Client: The target is an unannotated protein from an Actinomycetes bacterium.

Its sequence is: MELRQGPPQLGSSQVRGRGLLVAMTIEQIFDTLAVRLISENVSGLSLKINWHFTDMSGTADERWLLGLSHRTLYSVQGRNDEKAQATLTMARSTLISIIIQETTFLDEIGKGSIVIDGDATALLTIFGNLDAFPNSFNIVEP

The starting nanobody, numbered sequentially along its chain, is: DVQLQESGGGLVQAGGSLRLSCAASGSTLSNSYVGWWRQAPGKEREFVARINNAGKITLADSVKGRFTISIDSAENTLALQMNRLKPEDTAVYYCFALNKHPYWGQGTQVTVSS

Folding the sequences together gives this model.
Amino acid sequence: MELRQGPPQLGSSQVRGRGLLVAMTIEQIFDTLAVRLISENVSGLSLKINWHFTDMSGTADERWLLGLSHRTLYSVQGRNDEKAQATLTMARSTLISIIIQETTFLDEIGKGSIVIDGDATALLTIFGNLDAFPNSFNIVEP
Amino acid sequence: DVQLQESGGGLVQAGGSLRLSCAASGSTLSNSYVGWWRQAPGKEREFVARINNAGKITLADSVKGRFTISIDSAENTLALQMNRLKPEDTAVYYCFALNKHPYWGQGTQVTVSS
């Protein structure tokens, strides 16, 4: 048996950076957030945020649910939960730009690139408890 | 940096009206996510009214039909008109704004006597 390793795995060669990150699926992006969750800070919290990706219309990725329960972030493709505390409307490309540290979540809310429908304080609770990875949601000093 | 200052609180008899105002400096309230929250003694802070960053207004069920929220862009102020006040509306009312950062005001006391 023969395995072909060569250039077709450029996506795995991480050294290029931006191209690989732009290819990430929404599921992979949410998994990255789940790894960053500071679980001891969110004991007893149960929150849900709907995501509506405006540039994914007509695909399975148009809507996602991101939930916090039992100190764990989970995500569900294609789900919209009417009991969620908030719905975020944004482009997938905007989410990528945040992940690769070209912008921040708060900056895009301020620009209107991310529209919040519902309880923004629930959103801040989730993002304010992500690990100190440098491009984290900035809720610094009032 | 953004500062939010509430005004217009006070003592009013049940059935009366008050108008709260929240003046913002350091940031423009238009296109911001803004709102009013309140906290009564011994209770958790609760949502009252908001205008999201696309201009959609939402009111808590307990105040629908009695309260109105608005932004005065020229004055850069957020207002809460409170009509037909009830003793249950007694609380400290806080202005909240989210633009580049989340900001809370220091609060203004509203007391509704029976």

Consultant: Every structure and binding effect we discuss is predicted by computation, not measured.

Client: What does S30T do in the binder's CDR1?

Consultant: It ranks about level with the starting design, which remains our reference, meaning the best design so far. Neither serine nor threonine makes a lasting target contact here. Elsewhere, binder Leu98 loses its contact with target Leu106, at no evident cost.

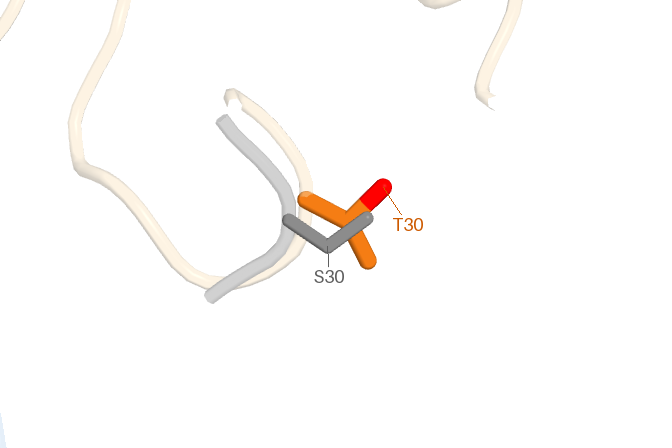
S30T, with the old side chain gray and the new one orange; target residues, blue in close-ups, are too distant to appear here. The close-ups each come from a single predicted structure, whose polar contacts are dashed; some don't hold up in repeat predictions, and the text doesn't count them.

Client: What about N53P in CDR2 together with N99T in CDR3?

Consultant: That variant ranks far worse. In the reference, binder Asn53 hydrogen-bonds to the backbone of target Ile109, Ile114 and Ile116, while binder Asn99 only grazes target Leu106 and Gly110. The variant cannot be placed reliably on the target. Proline cannot donate hydrogen bonds and restricts the loop, so it is the likelier cause, though the replacements are not separated.

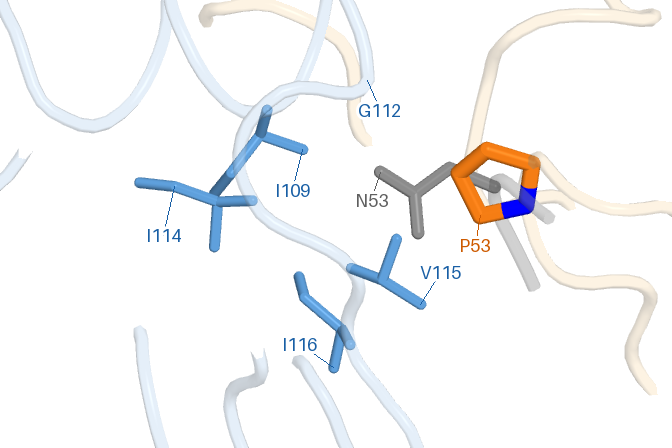
N53P, with the variant laid onto the reference pose beside target Ile109, Gly112, Ile114, Val115 and Ile116.

Client: How does N31K in CDR1 fare?

Consultant: The predicted effect is neutral, and the reference stays. Binder Asn31 only brushes target Gly110, and lysine finds no regular partner, so there seems little to gain or lose. The contact between binder Leu98 and target Leu106 again drops out.

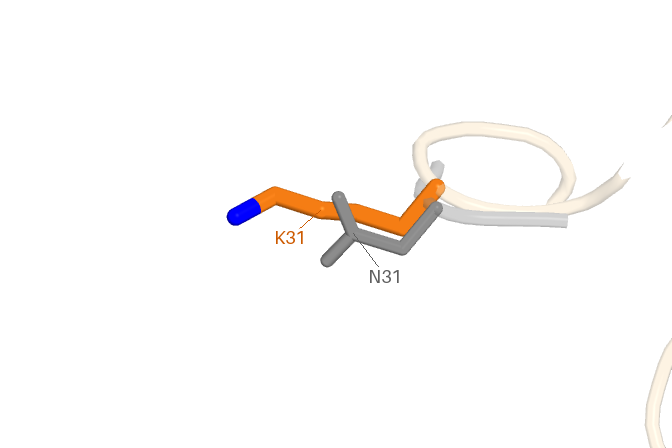
N31K, with no target residue near enough to draw.

Client: And R50S in CDR2 with N99Y in CDR3?

Consultant: The modelled interface improves, and this variant becomes the reference. Binder Ser50 keeps the hydrogen bond that arginine makes to the backbone of target Gly118, without resting against that residue. Binder Tyr99 has no stable contact, where asparagine had only marginal ones.

In the framework, Trp37 gains hydrogen bonds to target Asp119 and Thr121, and Phe47 settles against target Gly118. Lost in exchange are binder Asn53's bond to target Ile116, binder Ala54's packing with target Val115, and binder Pro102's with target Leu124. Removing the bulky arginine may let the framework approach the target loop, but neither replacement can take the credit alone.

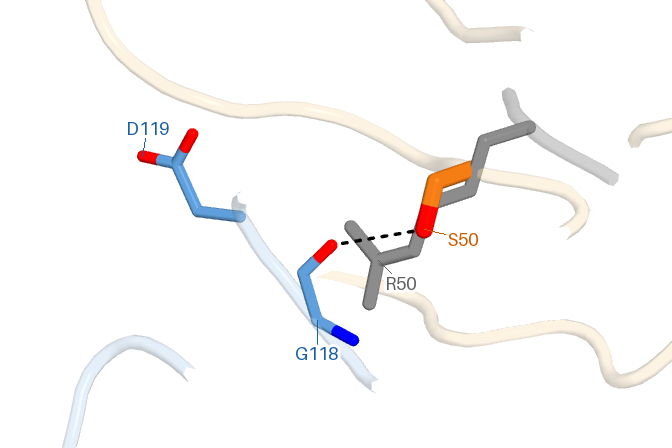
R50S beside target Gly118 and Asp119.

Client: What happens with Y33T in CDR1?

Consultant: It scores far below the reference. Binder Tyr33 lies against target Ile116 and Ala120 and hydrogen-bonds to the backbone of Gly118 and Ala120. With threonine the binder adopts another pose, in which this residue merely skims target Leu106. Threonine has a hydroxyl too, but is probably too short to deliver it to the same place.

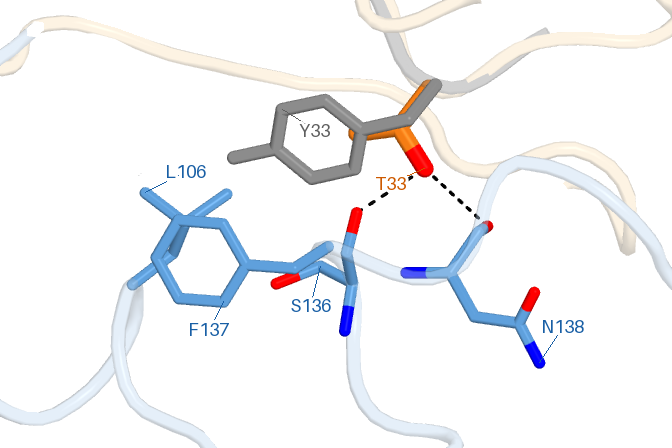
Y33T, with the old binder laid onto the new pose, near target Leu106, Ser136, Phe137 and Asn138.

Client: Where does A54G in CDR2 rank?

Consultant: About the same, so alanine stays. In this reference, binder Ala54 has only a glancing contact with Val115 on the target's strand, and glycine has none that persists. The methyl group appears to contribute little in this setting.

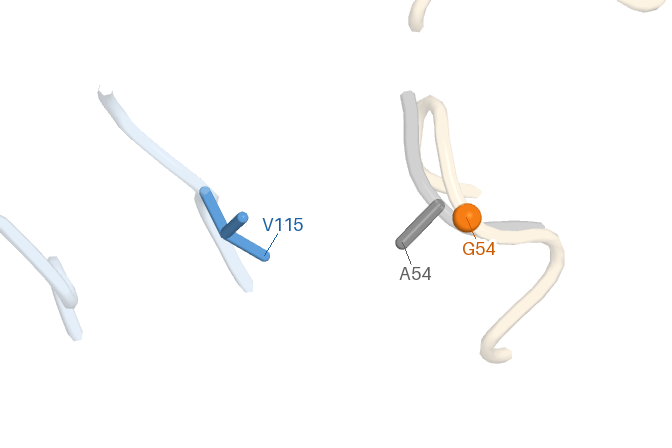
A54G beside target Val115.

Client: What is the effect of Y33F?

Consultant: It is predicted to weaken binding greatly. The pose shifts, and binder Phe33 holds no consistent target contact, losing both tyrosine's packing and its backbone hydrogen bonds. Since only the hydroxyl is removed, a reasonable inference is that those bonds help seat the ring.

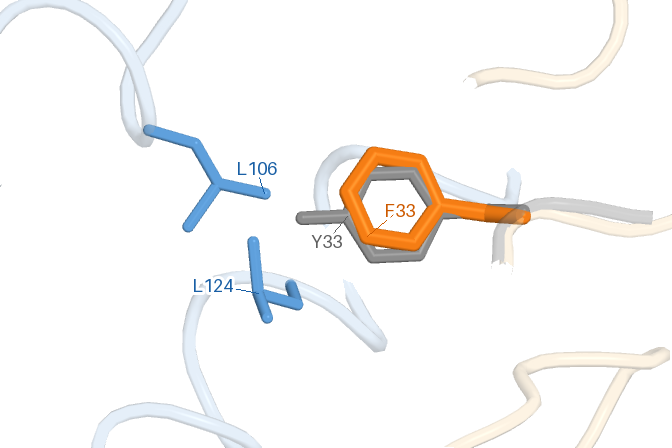
Y33F, with the old binder laid onto the new pose, near target Leu106 and Leu124.

Client: How about F96M in CDR3?

Consultant: This ranks better and is carried forward as the new reference. Binder Phe96 presses against Thr121 in a target helix, whereas methionine hardly reaches it. Binder Pro102 regains its contact with target Leu124, while binder Trp37 loses its hydrogen bond to Thr121. A flexible side chain in place of a rigid ring may let CDR3 fit the helix more comfortably.

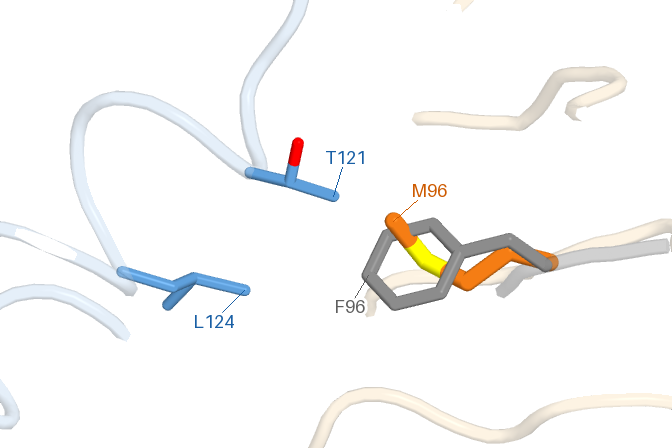
F96M beside target Thr121 and Leu124.

Client: What does Y33L give?

Consultant: A large negative predicted effect. Binder Leu33 still nestles against target Ile116 and Ala120, and binder Trp37 even recovers its hydrogen bond to target Thr121. What disappears is the bonding from position 33 to the backbone of target Gly118 and Ala120. This suggests that hydrophobic packing alone is not enough here.

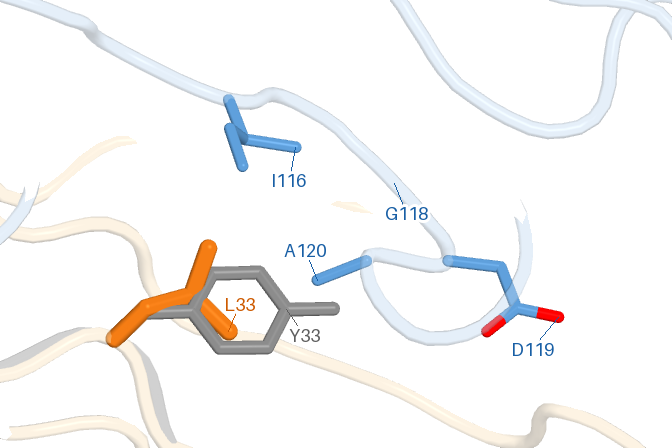
Y33L among target Ile116, Gly118, Asp119 and Ala120.

Client: And Y33R?

Consultant: The modelled interface deteriorates sharply. The binder takes a different pose, with its Arg33 against target Leu106 instead of tyrosine's partners. Arginine is long and can donate hydrogen bonds, but its charge and flexibility probably suit the nonpolar surface of target Ile116 and Ala120 poorly.

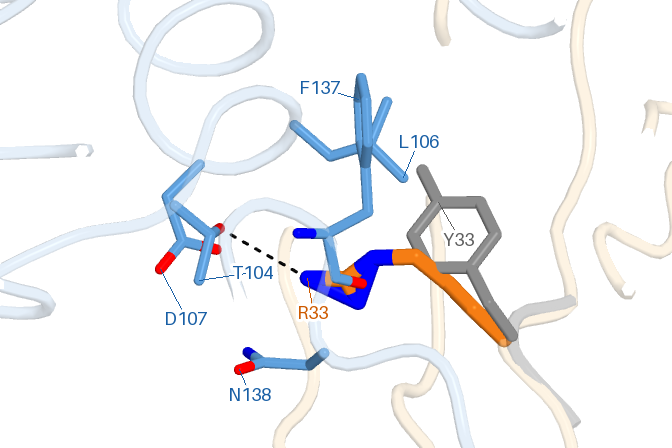
Y33R, with the old binder laid onto the new pose, near target Thr104, Leu106, Asp107, Phe137 and Asn138.

Client: Suppose Y33F is combined with L98Y in CDR3?

Consultant: The pair ranks far below the reference. No dependable pose emerges, so there are no new contacts to compare with those of binder Tyr33, or with binder Leu98's packing against target Leu106. Y33F is already very costly alone in an earlier reference. L98Y does not rescue it, and its own effect is unknown.

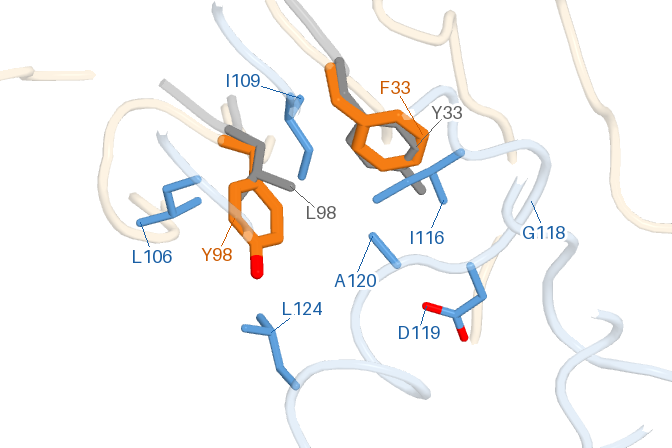
L98Y and Y33F with target Leu106, Ile109, Ile116, Gly118, Asp119, Ala120 and Leu124.

Client: What comes of L98D?

Consultant: Predicted binding is much weaker. Binder Leu98 sits against target Leu106, while aspartate only brushes Leu106 and Ile109, and binder Pro102 loses target Leu124. These are hydrophobic helix residues, which probably offer a carboxylate nothing in return for the water it would have to shed.

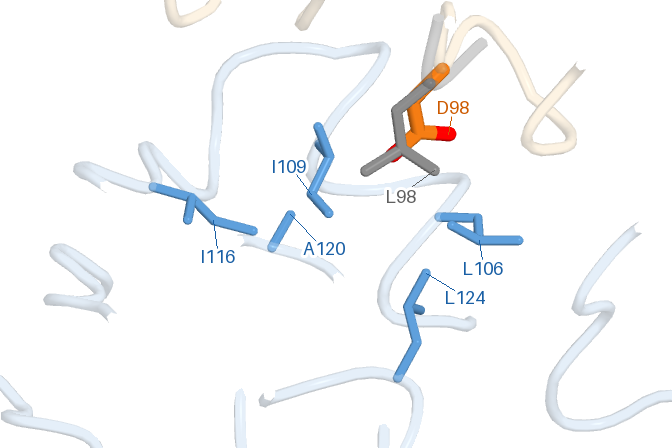
L98D with target Leu106, Ile109, Ile116, Ala120 and Leu124.

Client: How do Y33M and A54L do together?

Consultant: They rank far worse. Binder Met33 keeps the contact with target Ala120, but not tyrosine's contact with Ile116 or its backbone bonds. Binder Leu54 meets target Val115 more fully than alanine does, and binder Asn52 joins it there. However, Asn52 loses its bond to the backbone of target Ile116, as does binder Asn53 to that of target Ile109. Given the other replacements at position 33, losing tyrosine could explain the result, and A54L cannot be judged separately.

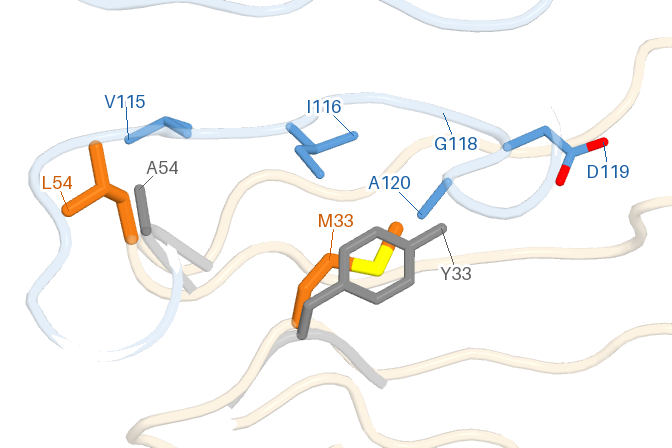
Y33M and A54L with target Val115, Ile116, Gly118, Asp119 and Ala120.

Client: What about N52G in CDR2?

Consultant: It scores above the reference and takes its place. Binder Asn52 rests on target Ile116 and hydrogen-bonds to its backbone and to target Asp117, whereas glycine only grazes them. Binder Lys56 also loses its salt bridge to Asp117.

The neighbours gain, though. Binder Tyr33 now lies against target Gly118, binder Asn53 recovers its bond to the target's Ile116 backbone, and binder Ala54 closes on target Val115 again. Glycine's small size and backbone freedom may let the loop fit the strand better, outweighing the lost contacts.

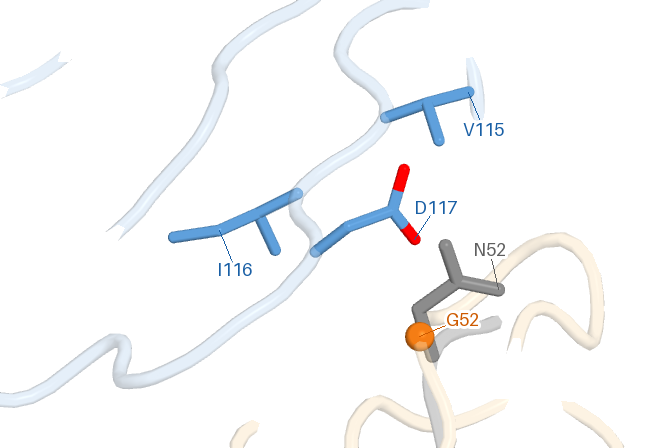
N52G beside target Val115, Ile116 and Asp117.

Client: How does S50G compare?

Consultant: The predicted effect is strongly negative. Binder Ser50 hydrogen-bonds to the backbone of target Gly118, and with glycine the binder's placement becomes uncertain. Serine and the original arginine both have side chains that can donate such a bond, so the missing donor is a plausible cause. Extra flexibility could also contribute.

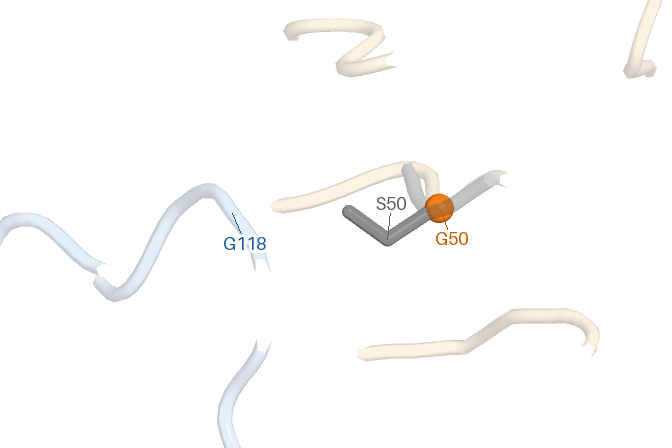
S50G, with the variant laid onto the reference pose beside target Gly118.

Client: What about Y33L with K100R in CDR3?

Consultant: This variant scores far below the reference. The pose shifts, and binder Leu33 meets target Leu106 instead of tyrosine's partners Ile116, Gly118 and Ala120. Binder Arg100 lacks even lysine's faint contact with Leu106. Binder Trp37 loses its packing with target Thr121, and binder Asn53 and Thr58 lose bonds to the backbone of target Ile109 and Gly118, respectively. Y33L is the likelier cause given its earlier result, but K100R is not isolated.

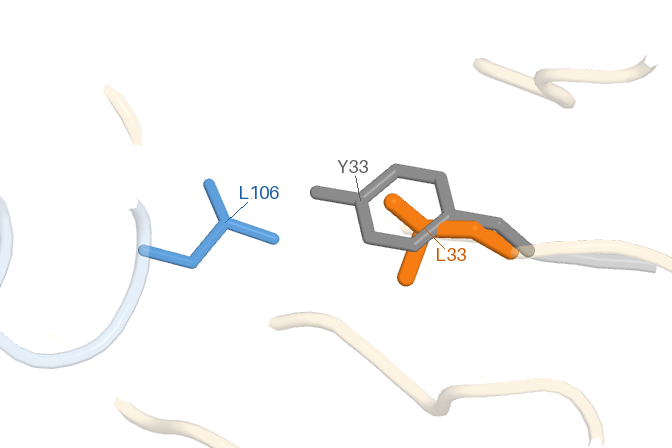
Y33L, with the old binder laid onto the new pose, near target Leu106.

Client: And S50D?

Consultant: It ranks far worse, leaving the reference unchanged. Without a trustworthy pose, new contacts cannot explain why. Aspartate normally cannot donate the hydrogen bond that binder Ser50 makes to the backbone of target Gly118, and its charge may be repelled by target Asp117 and Asp119.

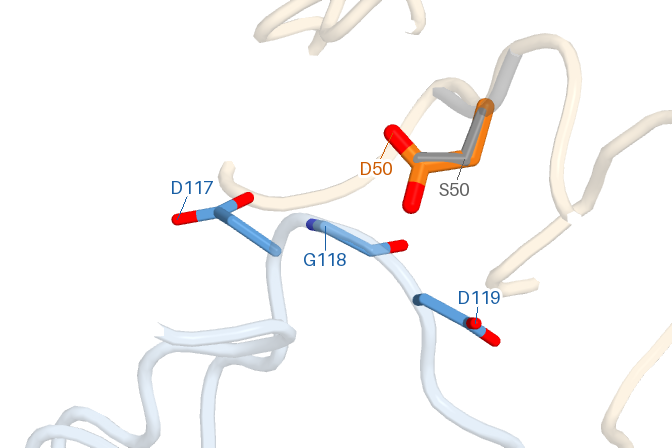
S50D, with the variant laid onto the reference pose beside target Asp117, Gly118 and Asp119.

Client: Which design is best overall?

Consultant: The one carrying R50S, N52G, F96M and N99Y. It ranks far better than the start, and its interface is predicted with confidence.

Its sequence is: DVQLQESGGGLVQAGGSLRLSCAASGSTLSNSYVGWWRQAPGKEREFVASIGNAGKITLADSVKGRFTISIDSAENTLALQMNRLKPEDTAVYYCMALYKHPYWGQGTQVTVSS

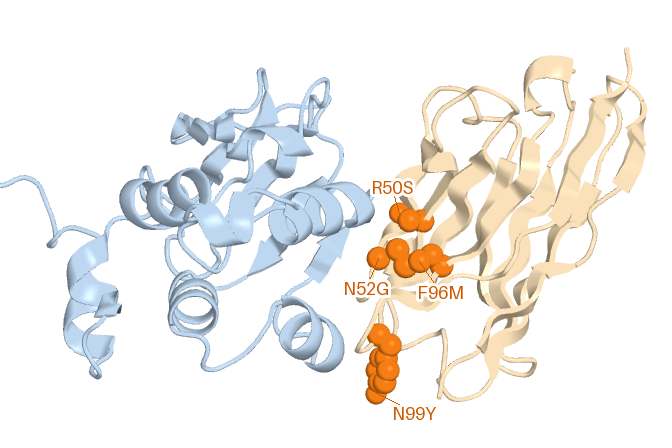
The whole final complex, with the target pale blue, the binder pale orange and the side chains that differ from the start as orange spheres.

Client: What does this target want from a binder?

Consultant: The predictions favor hydrogen bonds to the target's backbone, supported by hydrophobic packing. Binder Tyr33 supplies both, with its ring against target Ile116, Gly118 and Ala120 and bonds to the backbone of the latter two. Every variant that replaces it ranks far worse. Binder position 50 does best with serine, a small donor to target Gly118. Binder Asn53 bonds to the backbone of target Ile109, Ile114 and Ile116 and looks worth keeping, although it is only changed as part of a pair.

Around this core, the predictions favor a hydrophobic side chain at binder position 98, where leucine meets target Leu106. Binder Pro102 covers target Leu124, while binder Trp37, Phe47, Thr58 and Trp104 line the target stretch from Gly118 to Thr121, though none of these five is varied. Glycine at binder position 52 and methionine at 96 are favored despite touching the target less, apparently because they let their neighbours fit.

The predictions argue against replacing the binder's Tyr33, against glycine or aspartate at 50, against aspartate at 98, and probably against proline at 53. The single replacements at binder positions 30, 31 and 54 make little difference.